# Minibinder variants against salmonid interferon alpha-3-like

The target is interferon alpha-3-like from Salmoninae, possibly a single domain of it.

Target sequence: MGSISFWMCLILTICTWNKTIGCTWMRTLPRSPSMFQVLSNNTITMLQKMGHVVSRKSQITFPNEQYRQVDHFTDNGRIVFISQTLNAIEKLYSSGKYDSTAWDQKGVDEFMIGLHRQTSELDQCVKTIKPGPSTSVKRVNKDMSLHFKFLKNYLKREEYSASGWEDIRNVVLSHMLRLVTIPID

Starting binder sequence: LGPFELKNLTIEIQFEEQMRFWGQYQQEMIDSGEQGSDDYRELLALIRDYKDRVAAEVEREEAAAAQ

This is the structural model for those sequences.
């Protein structure tokens, strides 16, 4: 067996290994969901459990076109979008005043812990992405930024009421359900 | 409907949905007195850019149908 052939196989193995280490959170394996998908499903379940208050239909528009544009992004563009959107959700709940809700505090804490783990891991993934986001990714992310600014102001206008928070929970649940379906491979 | 007419209807539906999405944010900024803000200016730029991109898409579809 030639020593050059052995060293070239070893180098290729190391290079492939280093390439895959960069964003393990989003990586799927054959017949295995990613850690992102596993924790997202748990977070979705916790979010569903928090909202047993009578709901009403809200008039909050949903960014359907932005999610359609994500279908045309590269995997890296999709990761950046997911990261920014989850970070915006975390920020929205971190600043929240939910004394008016009937939410179980343990459930809120578990939701926030799971969400923070997701955002922390995705921040690491985004650091490995070069070059920075494309113009189309930046446009979609700016639309999302305006959407979450609107949600924050909506909560203020509703005086952080239980019904206002229920409207937000329904919108955030819709986001979580859309994010978990974005394919990364 | 034929393929060209279905695509144009889809574009029209998506355009109206997206205008309603931005219209909600525009109205919130007007009601809050934010018309001079960087966010309001950026919203108007996003709307203009989208209208330009949709117009270009319609032109491409019309040219393709004429072939």
């Amino acid at each position: 067996m030639g020593s050059i052939s052995f060293w070239m196989c070893l180098i290729l193995t190391i290079c492939t290994w280093n390439k895959t280490i960069g964003c393990t959170w989003m990586r799927t394996l054959p017949r295995s969901p990613s850690m992102f998908q596993v924790l997202s499903n748990n977070t979705i379940t916790m979010l569903q459990k928090m909202g047993h208050v009578v709901s009403r239909k809200s008039q909050i528009t949903f960014p359907n076109e932005q999610y359609r544009q994500v279908d045309h992004f590269t995997d890296n563009g999709r990761i950046v979008f997911i990261s920014q959107t989850l970070n915006a959700i975390e920020k929205l709940y971190s600043s929240g005043k939910y004394d008016s809700t009937a939410w179980d505090q343990k459930g809120v804490d578990e939701f926030m812990i799971g969400l923070h783990r997701q955002t922390s891991e995705l921040d690491q993934c985004v650091k490995t992405i070069k070059p920075g986001p494309s113009t189309s990714v930046k446009r979609v992310n700016k639309d999302m930024s305006l959407h979450f600014k609107f949600l924050k102001n909506y909560l203020k206008r509703e005086e952080y009421s239980a019904s206002g928070w229920e409207d937000i929970r329904n919108v955030v649940l819709s986001h979580m359900l859309r994010l978990v379906t974005i394919p990364i491979d | 409907l034929g393929p060209f007419e279905l695509k144009n209807l889809t574009i029209e539906i998506q355009f109206e949905e997206q205008m309603r999405f931005w219209g909600q944010y525009q109205q919130e900024m007007i009601d809050s007195g934010e018309q001079g803000s960087d966010d309001y200016r950026e919203l108007l730029a996003l709307i203009r850019d989208y209208k330009d991109r949709v117009a270009a898409e319609v032109e491409r579809e019309e040219a393709a149908a004429a072939q």

All structures and binding effects described here are computed, not measured.

## L43→R

The first round takes the starting binder as its template, the best design so far. L43, on the binder's second helix, rests against target L146 and is swapped for arginine. The variant ranks far lower, and the template stays. No reliable bound arrangement emerges, but a long, charged side chain is plausibly a poor partner for a nonpolar leucine.

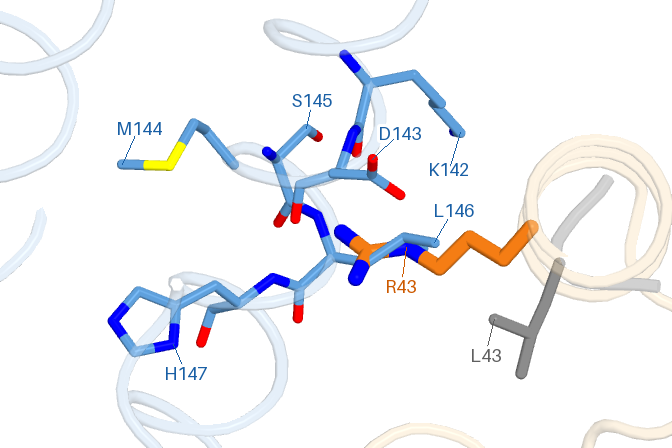
L43→R laid onto the template's pose, with the old side chain gray, the new one orange and target residues K142 to H147 blue. Only one of the repeated predictions is pictured each time, with dashes for its possible hydrogen bonds; the text goes by what most predictions agree on, which may be fewer bonds.

## L43→I

Isoleucine, an isomer of leucine, takes the same spot beside target L146. This swap is expected to reduce affinity and is dropped. The binder's placement is again uncertain. Staying nonpolar may make isoleucine less costly than arginine, while its branch near the backbone may fit less well than leucine's shape.

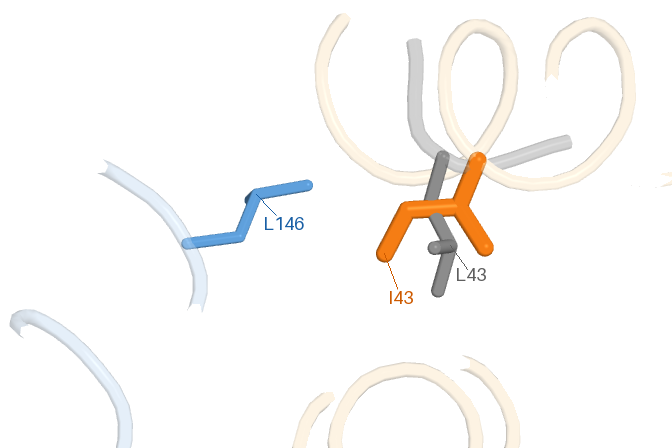
L43→I beside target L146.

## R53→Y

Binder R53, on the second helix, lies against target R139 although both are positive. Tyrosine removes that pairing of like charges. The result is a large predicted loss, so R53 stays. The variant cannot be placed with confidence, and the original contacts do not explain the drop.

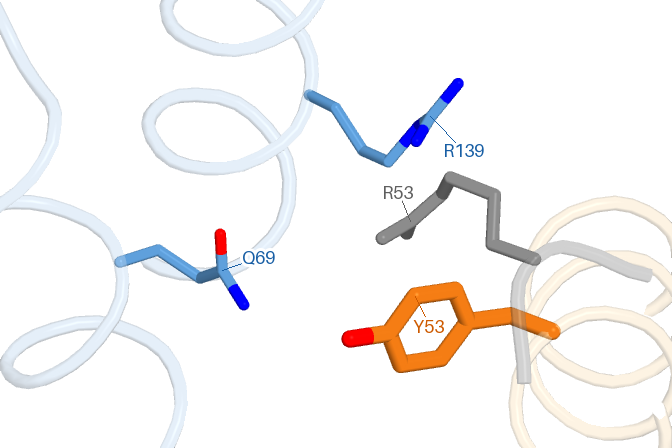
R53→Y with target Q69 and R139.

## R53→F

This round offers target R139 phenylalanine, a ring without tyrosine's hydroxyl, in place of binder R53. The modelled interaction gets much weaker, and the template is unchanged. There is no dependable structure to inspect. Since both rings fare badly, arginine's flexibility or polarity may matter more than the apparent repulsion.

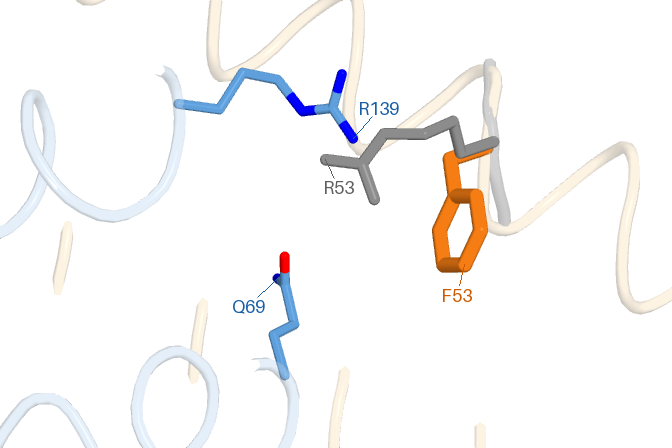
R53→F overlaid on the template's pose, near target Q69 and R139.

## W22→Y

On the binder's first helix, W22 touches target D143 and hydrogen-bonds to it. Swapping it for tyrosine is predicted to boost binding greatly, and this variant becomes the template.

Y22 engages D143 in the same ways. Elsewhere, binder D39 and L43 lose touch with target L146, and D39 loses its salt bridge to target K142. The contacts alone do not account for the gain, though the smaller ring may present its hydrogen-bond donor to the aspartate more comfortably.

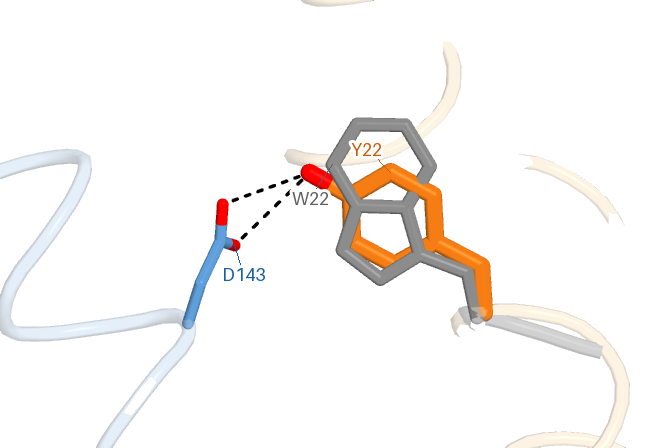
W22→Y next to target D143.

## E28→Q

Binder E28, on the first helix, lies against target F150 and N153 and forms a salt bridge with R157. Glutamine keeps its shape without the charge. The variant ranks higher, so Q28 joins Y22 in the template.

Q28 still meets F150 and N153, and trades the salt bridge for a hydrogen bond to the F150 backbone. Its neighbours adjust: binder F21 leaves target T61 and F62 for D143, while binder Y22 and Y25 reach target L146 and K149, respectively. Either the amide's ability to donate a hydrogen bond or this wider repacking could be responsible.

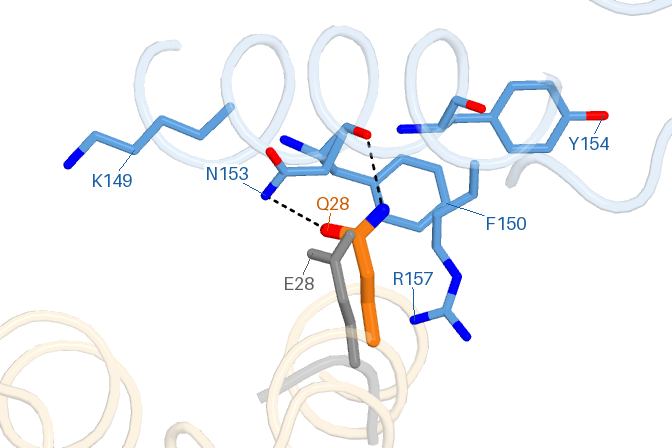
E28→Q among target F150, N153 and R157.

## Q18→N

Binder Q18, on the first helix, contacts target E65 and hydrogen-bonds to Q66. Shortening it to asparagine leaves predicted affinity about the same, and the template keeps Q18. N18 preserves both interactions, although binder Y22 slips off target L146. Either amide appears long enough here.

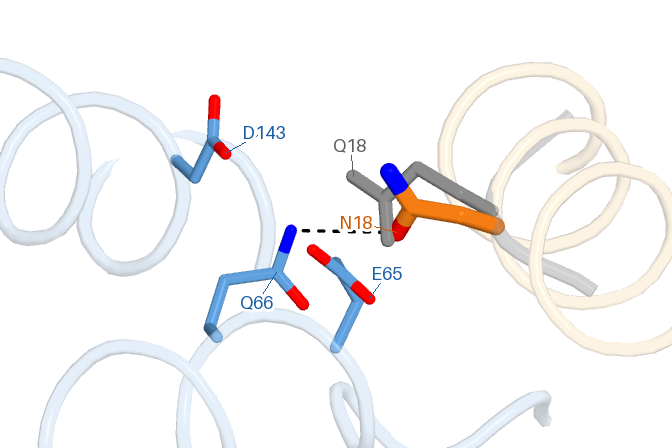
Q18→N with target E65, Q66 and D143.

## E17→R

Binder E17, also on the first helix, sits against target N64, hydrogen-bonds to it and pairs with the positive R68. Arginine reverses the charge. The swap is predicted to diminish binding and is not kept.

R17 turns to target E65 for a salt bridge, while binder Q18 leaves E65 and gains a hydrogen bond to target D143. The new pairing apparently does not repay the lost links to N64 and R68.

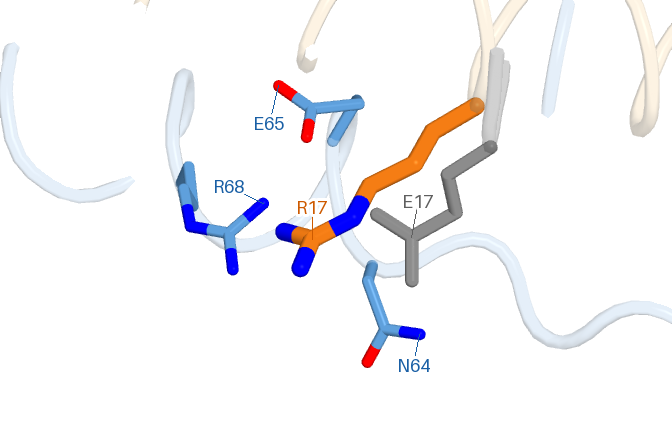
E17→R near target N64, E65 and R68.

## Y25→I

Y25, on the binder's first helix, covers target L146, K149 and F150. With the smaller, nonpolar isoleucine in its place, the modelled interaction gets stronger, and I25 is carried forward.

I25 retains L146 and F150 but not K149. Binder F21 returns to target T61 and F62, and binder Q24 regains a hydrogen bond to the target's Q59 backbone. Losses include the bond from binder Q18 to target Q66. A compact side chain may suit this hydrophobic patch and let the helix settle against the target's loop.

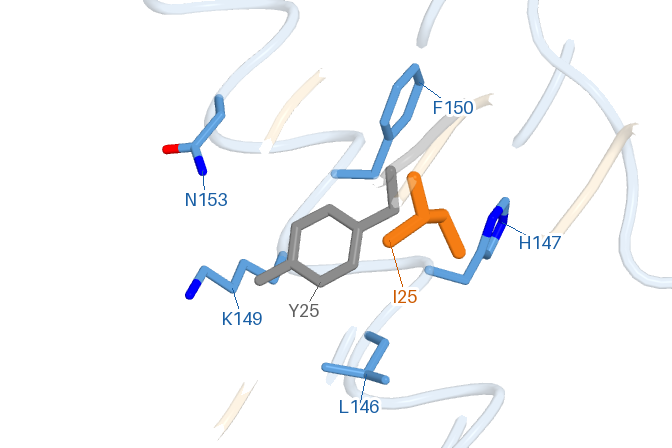
Y25→I facing target L146, K149 and F150.

## F21→Q

The ring of binder F21 spans target loop residues T61, F62 and P63, as well as H147. A swap to glutamine ranks about level with the template, which stays as it is.

Q21 keeps only T61 and P63. Meanwhile, binder Q28 picks up target N153, and binder L46 picks up target R139 and D143. These additions may offset the ring's lost contacts.

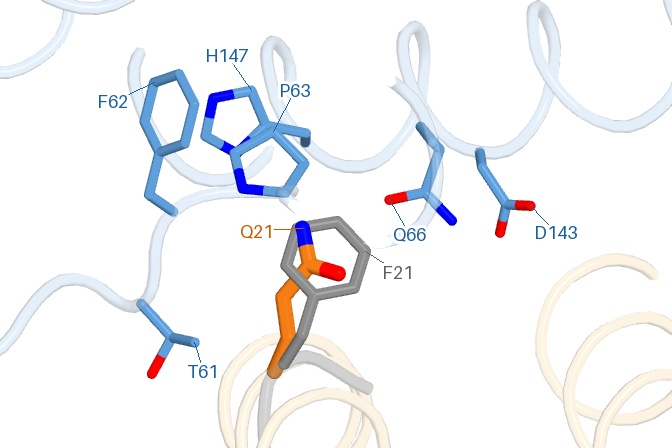
F21→Q with target T61, F62, P63 and H147.

## E42→D

On the binder's second helix, E42 leans on target K142 and forms a salt bridge with it. The shorter aspartate brings no clear predicted gain or loss, so E42 remains. D42 makes the same contacts, suggesting that the flexible lysine can accommodate either acid.

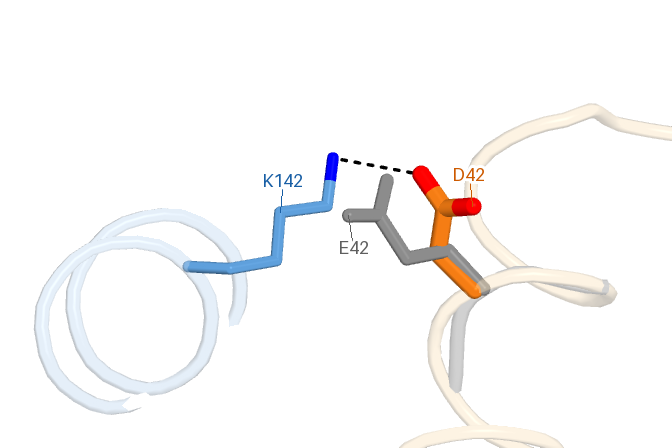
E42→D beside target K142.

## Q28→D

Binder Q28 touches target F150 and hydrogen-bonds to its backbone. This round returns a negative charge to the position as aspartate. Affinity is expected to hold roughly steady, and Q28 is retained.

D28 stays against F150, exchanging the backbone bond for a hydrogen bond to target N153 and a salt bridge with R157. Since an acid is tolerated, glutamine's earlier advantage over glutamate probably involves geometry and not simply loss of charge.

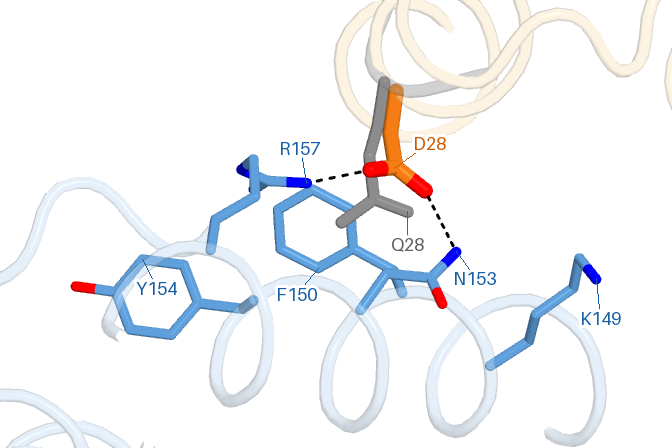
Q28→D among target F150, N153 and R157.

## Y22→I

Binder Y22, which rests on target D143 and hydrogen-bonds to it, becomes isoleucine. A large predicted loss follows, and the template keeps tyrosine. The model yields no trustworthy placement. Unlike tryptophan and tyrosine, isoleucine has neither a ring nor a side-chain hydrogen-bond donor, so it may leave D143 without a suitable partner.

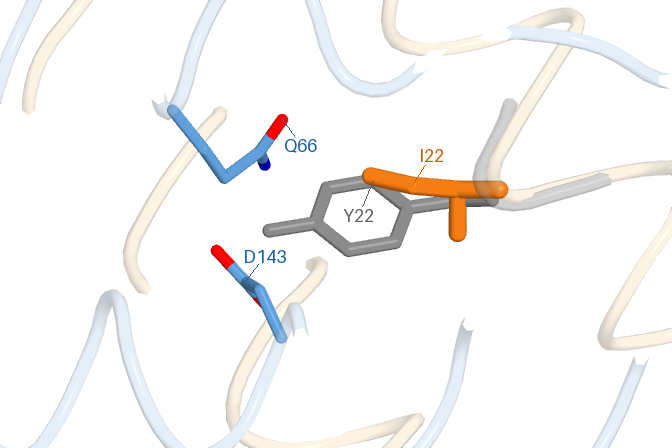
Y22→I superimposed on the template's pose, with target Q66 and D143.

## Q14→F

Q14, on the binder's first helix, lies alongside target R68. With phenylalanine there, the modelled interaction is about as strong as before, and the swap is not adopted. F14 also meets R68, but the ring seems to offer no advantage over the amide.

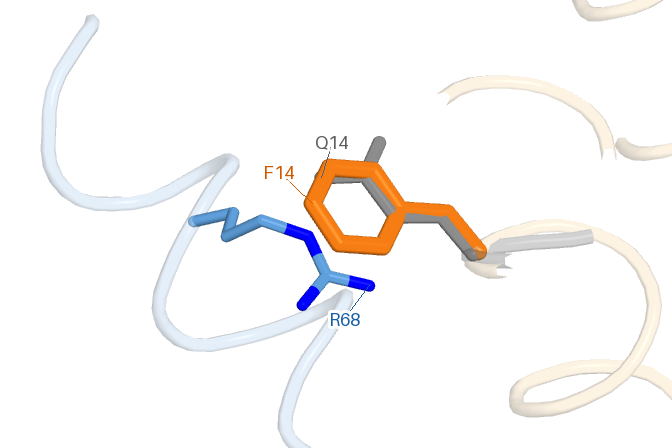
Q14→F next to target R68.

## Q14→M

Flexible, nonpolar methionine now replaces binder Q14 beside target R68. The ranking is essentially unchanged, as is the template. M14 keeps the R68 contact, which appears indifferent to whether the partner is polar, aromatic or aliphatic.

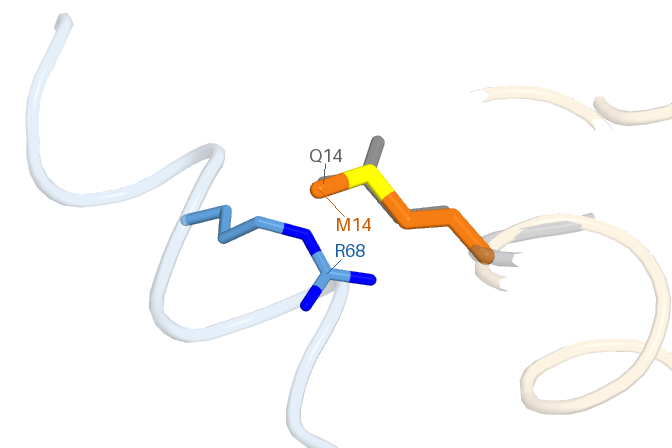
Q14→M next to target R68.

## L43→K

Binder L43, which touches target L146 in the current template, is swapped for lysine. This is expected to reduce affinity sharply, so leucine stays. The bound arrangement is too uncertain to read contacts from. The result echoes arginine's and suggests that positive charge is unwelcome beside L146, perhaps also because target K142 and K149 are close.

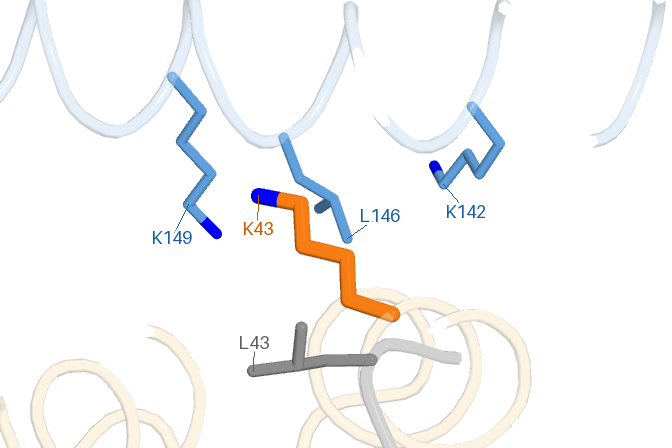
L43→K laid onto the template's pose, near target K142, L146 and K149.

## The best design: W22→Y, Y25→I and E28→Q

The best design carries these three swaps, ranks far higher than the start and has a confidently predicted interface.

Final binder sequence: LGPFELKNLTIEIQFEEQMRFYGQIQQQMIDSGEQGSDDYRELLALIRDYKDRVAAEVEREEAAAAQ

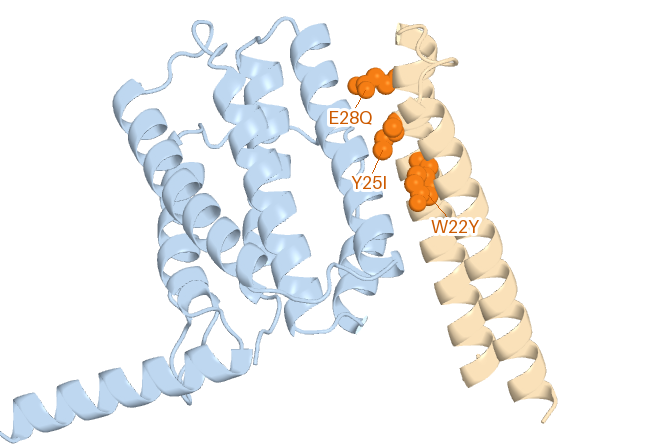
The whole final complex, with the target pale blue, the binder pale orange and side chains that differ from the start as orange spheres.

## What this target wants from a binder

On the binder's first helix, the predictions favor tyrosine at 22 to hydrogen-bond with target D143, and compact, nonpolar isoleucine at 25 against target L146 and F150. At 28, glutamine ranks above glutamate, and aspartate does about as well as glutamine. Position 17 favors an acid over arginine, facing target N64 and R68. Binder Q24 hydrogen-bonds to the target's loop at Q59 and T61, though no swap tests it.

On the second helix, the predictions favor leucine at 43 against target L146 and arginine at 53 despite nearby target R139. Binder D39, E42 and D49, with loop residue E34, supply acids for the target's positive R139, K142 and K149.

Binder positions 14, 18, 21 and 42 tolerate the swaps tried. The predictions argue most strongly against positive charge at 43, tyrosine or phenylalanine at 53 and isoleucine at 22, and less strongly against isoleucine at 43 and arginine at 17.